Mutations in a minibinder against a FeoA-like protein

The target is a ferrous iron transporter FeoA-like domain-containing protein from Lactobacillaceae.

Target sequence: MQLLSDNAYRSQFTVRTMDQIDELTTRQLHNLGIQTGSLINVVRFYPFHGPVVIQVDQQRIALRYRIYQQLVGGH

Starting minibinder sequence: PDESDERVAEALRVLLEKLKRSKEVKTPEEIIDLFFDLLAARGGNPNVVEMTPGIRRVYDELVEYLKFLEEEEKRQQ

Here is the predicted structure of the unmutated complex.
Amino acid sequence: MQLLSDNAYRSQFTVRTMDQIDELTTRQLHNLGIQTGSLINVVRFYPFHGPVVIQVDQQRIALRYRIYQQLVGGH
Amino acid sequence: PDESDERVAEALRVLLEKLKRSKEVKTPEEIIDLFFDLLAARGGNPNVVEMTPGIRRVYDELVEYLKFLEEEEKRQQ
């Protein structure tokens, strides 16, 4: 499970848009320092359309899969 | 604060054990939704959840259970 090791593998995505994200979630992402254009480190992609875990400073944050899809460039 | 995190992890574990004993057929996505609905009922936003060690441990157990269910379904095909 190399994608599960933050010492051995890193995956990243750029926030393409936040236009389809609800206001509460948008505010929380902004509070974490995440905005359009941010480069986000992924710690883990869970299977079954489960959460996408990202690293923000010293915190591990689980994003629902639907939120991740919107951030990477859904319509 | 710290107590609420442990209580959330315990509630998720109770849900997982109930799901394992249930005869009701649910999809992996439905089960994952139930977990995040429980997190939301505890006053959080299910779209953005801090993945603490306690919550992560329970979620990893959930994933193993979902893999078991998927393998059982494949055996019947």

All structures and effects on binding are computational predictions, not measurements.

Is the E10R variant predicted to strengthen or weaken binding? It is predicted to strengthen it, and replaces the starting design as the baseline. Neither glutamate nor arginine at this position in the binder's first helix holds a contact with the target, so the contacts leave the gain unexplained.

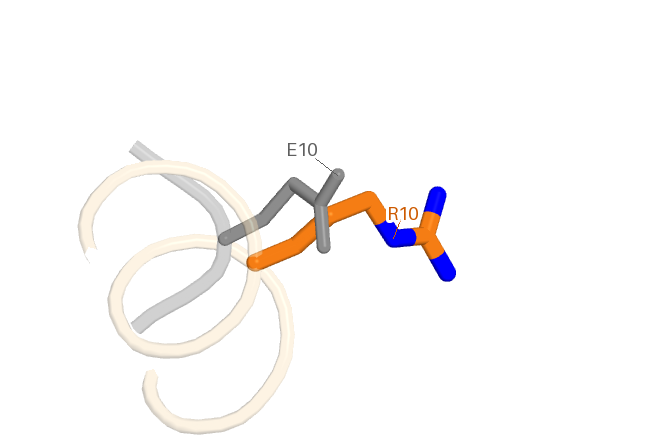
E10R, with the old side chain gray and the new one orange; target residues, blue in the close-ups, are too distant to appear here. Dashes in these pictures mark polar contacts in a single prediction; the text goes by what most predictions agree on, which may be fewer bonds.

Will N47G let the binder engage the target more strongly? No, it is predicted to bind far less strongly. The binder's loop residue Asn47 hydrogen-bonds to target Thr25 and rests against Arg64 and Ile67. Glycine retains only the backbone hydrogen bond to Arg64, suggesting that the side chain helps anchor this loop.

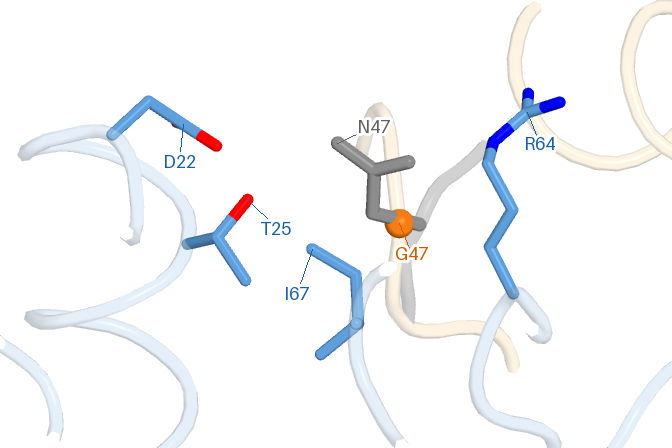
N47G beside target Asp22, Thr25, Arg64 and Ile67.

What is the expected effect of E29D, I32M, V48L and K67E together? They are expected to enhance binding, and all join the baseline. On the binder's strand, Val48 only grazes the target, whereas the longer Leu48 nestles among its Thr25, Gln28, Leu29, Ile61 and Leu63. Binder Asp29 engages target Phe48 and His49, position 32 shifts from Phe48 to Gly50, and position 67 stays against Phe48. Filling the largely hydrophobic pocket plausibly helps, but this trial isolates no mutation.

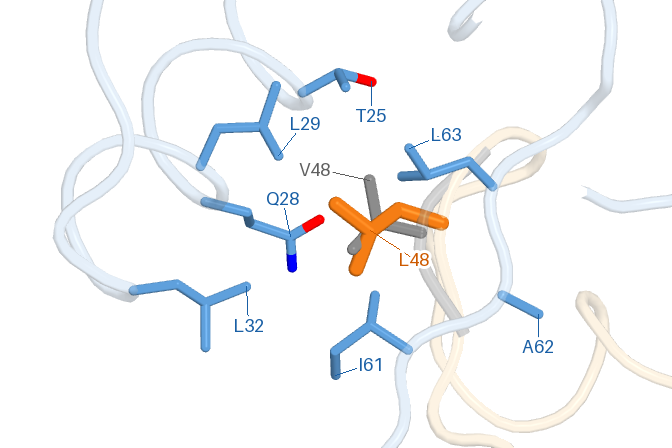
V48L among target Thr25, Gln28, Leu29, Ile61 and Leu63.

Are I31V and N47G predicted to strengthen or weaken binding? They are predicted to weaken it. Binder position 31 has no lasting target contact either way. Gly47 gives up a hydrogen bond to target Asp22 and contact with Ile67, the likelier cause given how N47G fares alone.

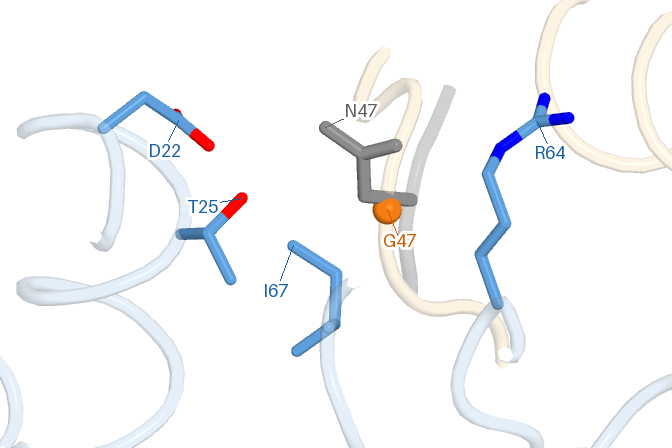
N47G with target Asp22, Thr25, Arg64 and Ile67.

Will N47S with E70P make the binder hold more tightly? No, modelled binding is far weaker. Binder Ser47 still touches target Ile67 but hydrogen-bonds to Thr25 instead of Asp22. Pro70 loses the glutamate's contact with target Phe48 and may disrupt the binder's third helix. Either mutation could be responsible.

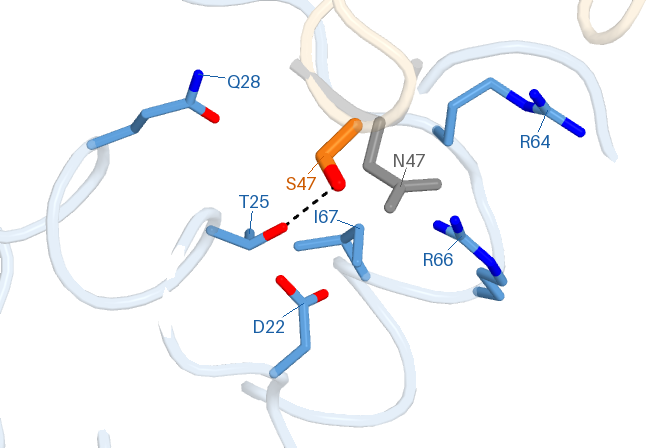
N47S near target Asp22, Thr25, Arg64 and Ile67.

How are K26V and V49I expected to affect binding? They are expected to diminish it greatly. Binder loop position 26 makes no steady target contact. On the strand, Ile49 keeps valine's backbone hydrogen bond to target Ala62 and adds packing against it, so the contacts do not explain the drop.

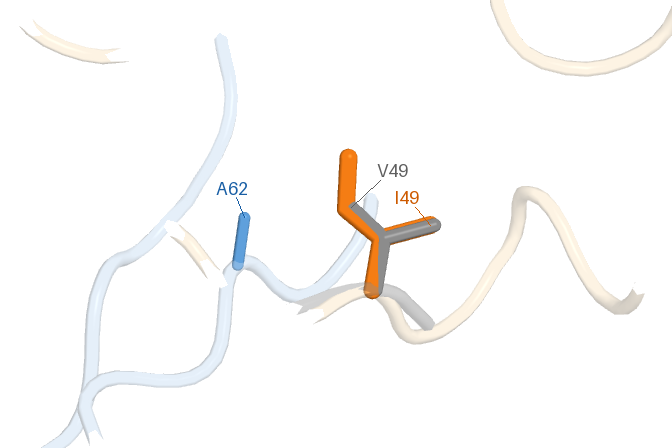
V49I beside target Ala62.

Is the variant with P46S and E50P predicted to bind more strongly or more weakly? More strongly, by prediction, and it becomes the baseline. Before and after, binder position 46 only skims target Arg64, and position 50 skims Arg60 and Ile61. Relocating a proline might favor the bound shape of the loop and strand, but no new contact accounts for the gain.

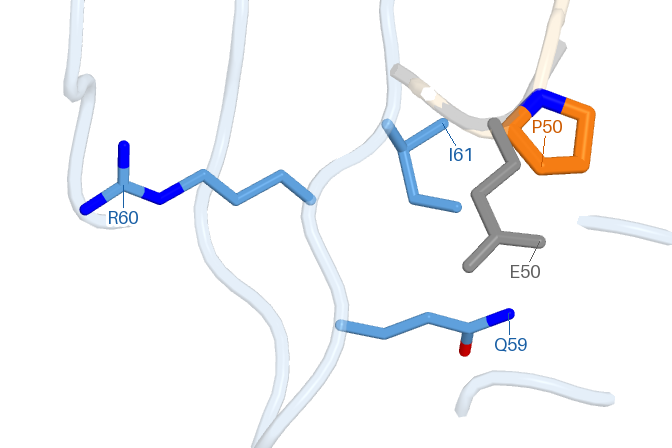
E50P alongside target Gln59, Arg60 and Ile61.

Will V25P and N45S let the binder engage more strongly? No, the prediction is weaker binding. Binder Asn45 touches target Leu24 and hydrogen-bonds to Thr25 and Gln28, while the shorter serine keeps only the Gln28 bond. That lost reach may matter, although binder Pro25, away from the interface, could also affect its own loop.

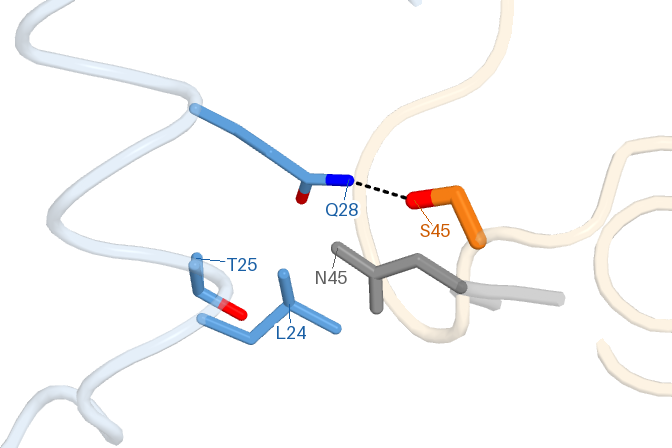
N45S with target Leu24, Thr25 and Gln28.

What is expected of D33G, N47I, M51H and L66A combined? They are expected to diminish binding sharply. In the baseline, binder Asp33 forms a salt bridge with target Arg64, Asn47 bonds to target Asp22, Met51 lies across target Val53 and Arg60 through Ala62, and Leu66 meets target Phe48. The variant cannot be placed reliably on the target, so its contacts are unknown.

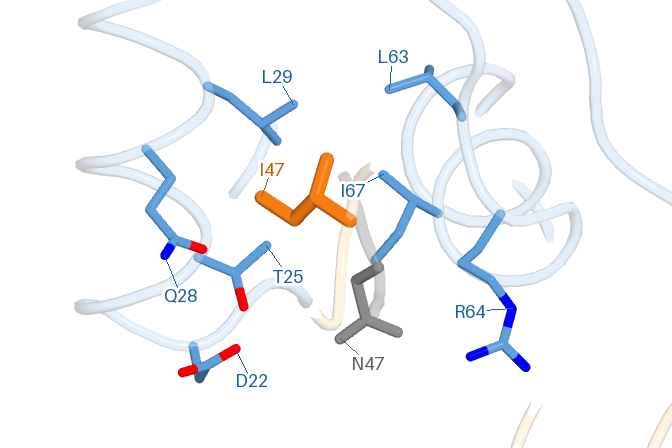
N47I with target residues including Asp22, Thr25, Arg64 and Ile67.

Are V49I and I55V predicted to strengthen or weaken binding? Neither; predicted binding stays about the same, and the baseline stands. Binder Ile49 preserves the backbone bond to target Ala62, which needs no particular side chain, and position 55 in the third helix makes no steady target contact.

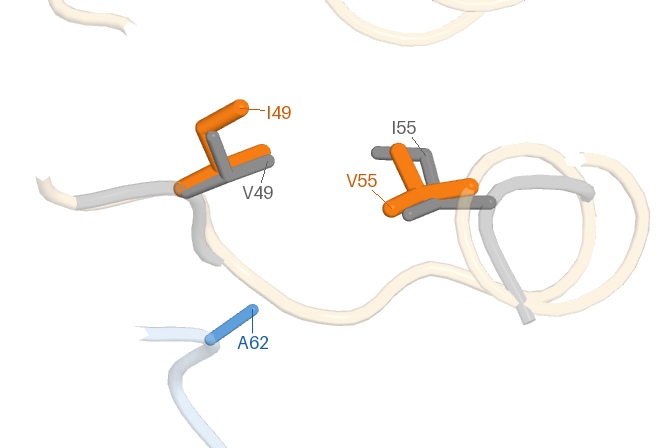
V49I and I55V, shown with target Ala62.

Will N47G with R57K tighten the binder's grip? No, computed binding is much weaker. Binder Gly47 bonds through its backbone to target Thr25 and Arg64 but loses Asp22 and Ile67, while binder Asn45 loses target Leu24 and Thr25. Position 57 holds no target contact, so the altered loop is the likelier cause.

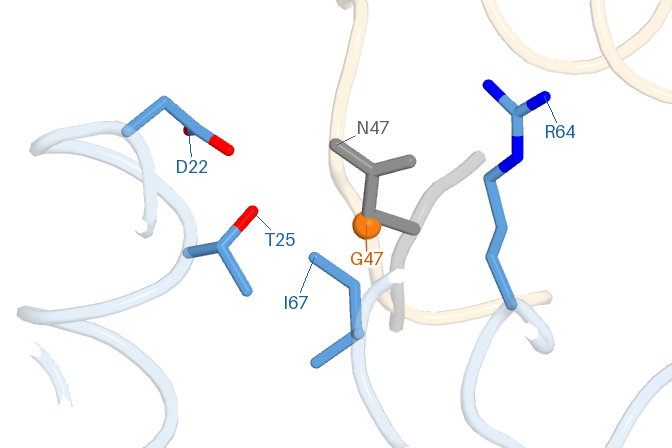
N47G amid target Asp22, Thr25, Arg64 and Ile67.

What effect are Y59D and L66M expected to have? They are expected to diminish binding greatly. In the binder's third helix, Tyr59 covers target Tyr46, Pro51 and Ala62. Aspartate gains a salt bridge to Arg44 and a hydrogen bond to Tyr46 but leaves Pro51 and Ala62. Binder Met66 keeps target Phe48 and adds Pro47. The polar bonds probably cannot replace the ring's packing, though the mutations are not tested separately.

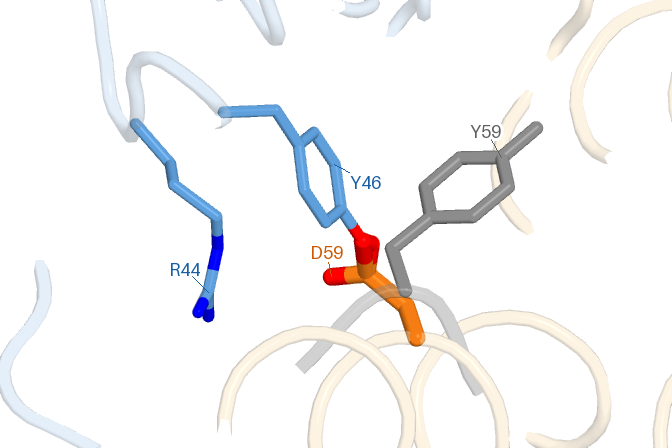
Y59D near target Arg44 and Tyr46, with the old binder laid onto the new pose.

Is the combination of P28M, M32T, N47Q and Y59L predicted to strengthen or weaken binding? It is predicted to weaken it severely. Binder Met28 still meets target Phe48, but Thr32 scarcely reaches target Gly50, Gln47 lacks the bond to target Asp22, and Leu59 retains only target Tyr46. These losses may add up.

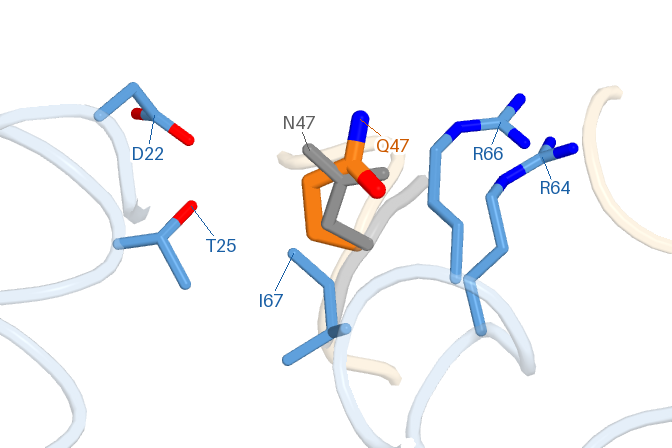
N47Q beside target Asp22, Thr25, Arg64 and Ile67.

Will N47G and V49I together let the binder engage more strongly? No, they are predicted to make it bind less strongly. Binder Ile49 adds packing against target Ala62, but Gly47 again forfeits target Asp22 and Ile67, consistent with the other glycine trials.

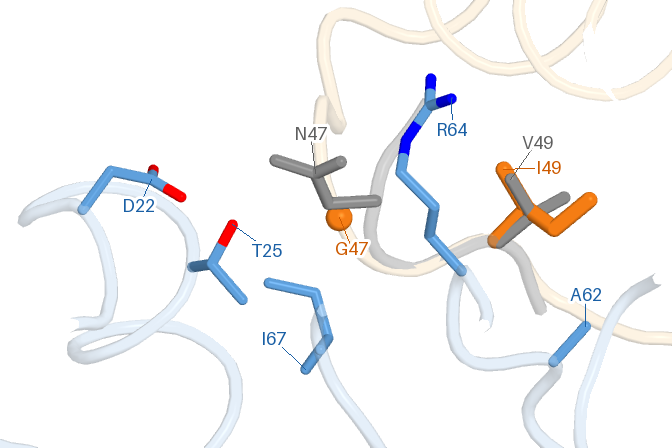
N47G and V49I with target Asp22, Thr25, Ala62, Arg64 and Ile67.

What is the expected effect of D2S, D29E, N45E and N47G? They are expected to diminish binding. Binder position 2 is off the interface, and Glu29 adds contact with target His49. Glu45 loses the hydrogen bonds to target Thr25 and Gln28 and brings a negative charge near Asp22, while Gly47 loses asparagine's side-chain contacts. A less well anchored loop is a plausible explanation.

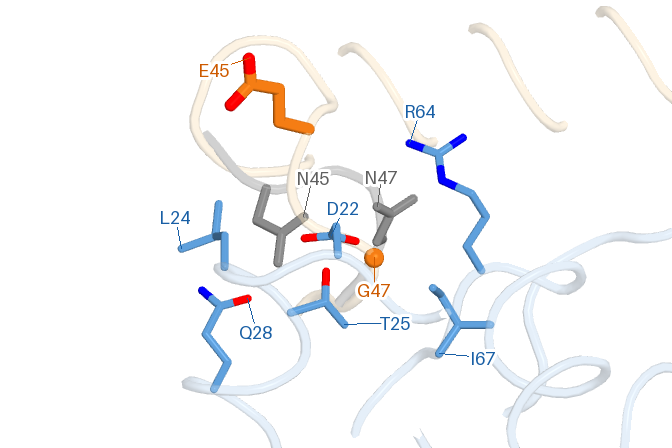
N47G and N45E near target Asp22, Leu24, Thr25, Gln28, Arg64 and Ile67.

Are V8I and V49I predicted to strengthen or weaken binding? They are predicted to weaken it greatly. Binder position 8 holds no target contact, and Ile49 keeps its backbone bond to target Ala62. Nearby, binder Leu48 loses target Thr25 and Met51 loses target Ile61. Extra bulk might shift the strand, but V49I is tolerated alongside I55V, so any cost seems to depend on its companions.

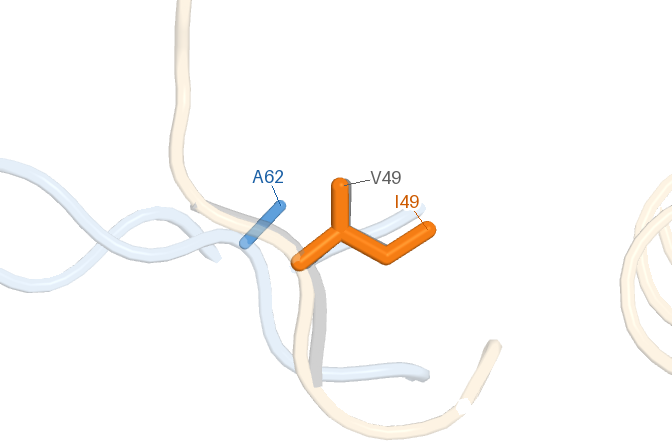
V49I next to target Ala62.

The best design carries E10R, E29D, I32M, P46S, V48L, E50P and K67E, and is predicted to bind far better than the starting design.

Final sequence: PDESDERVARALRVLLEKLKRSKEVKTPDEIMDLFFDLLAARGGNSNLVPMTPGIRRVYDELVEYLEFLEEEEKRQQ

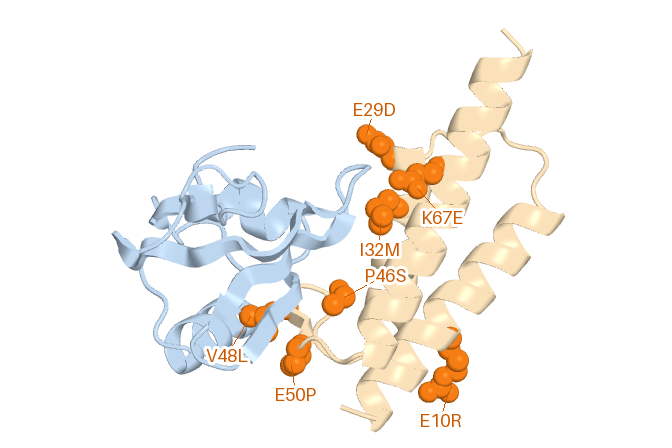
The final complex, with the target pale blue, the binder pale orange and side chains that differ from the start as orange spheres.

The predictions favor a binder that pairs its backbone at positions 47, 49 and 51 with target Arg64, Ala62 and Arg60. Along this stretch, they favor asparagines at 45 and 47 for hydrogen bonds to target Asp22, Thr25 and Gln28. The best design also has hydrophobic Leu48 against target Leu29, Ile61 and Leu63, and Met51 against target Val53.

On the binder's helices, the favored design sets aromatic Phe36 and Tyr59 against target Pro51, and Val63 against target Tyr46 and Pro47. Its positions 28, 29, 66, 67 and 70 surround target Phe48. Acidic Asp33 and Asp37 pair with target Arg64, and Asp60 with target Arg44.

The predictions most clearly disfavor replacing binder Asn47. On the evidence of combined mutations, they also argue against replacing Asn45, removing the ring at 59 or putting proline at 70, and they give no reason to enlarge Val49.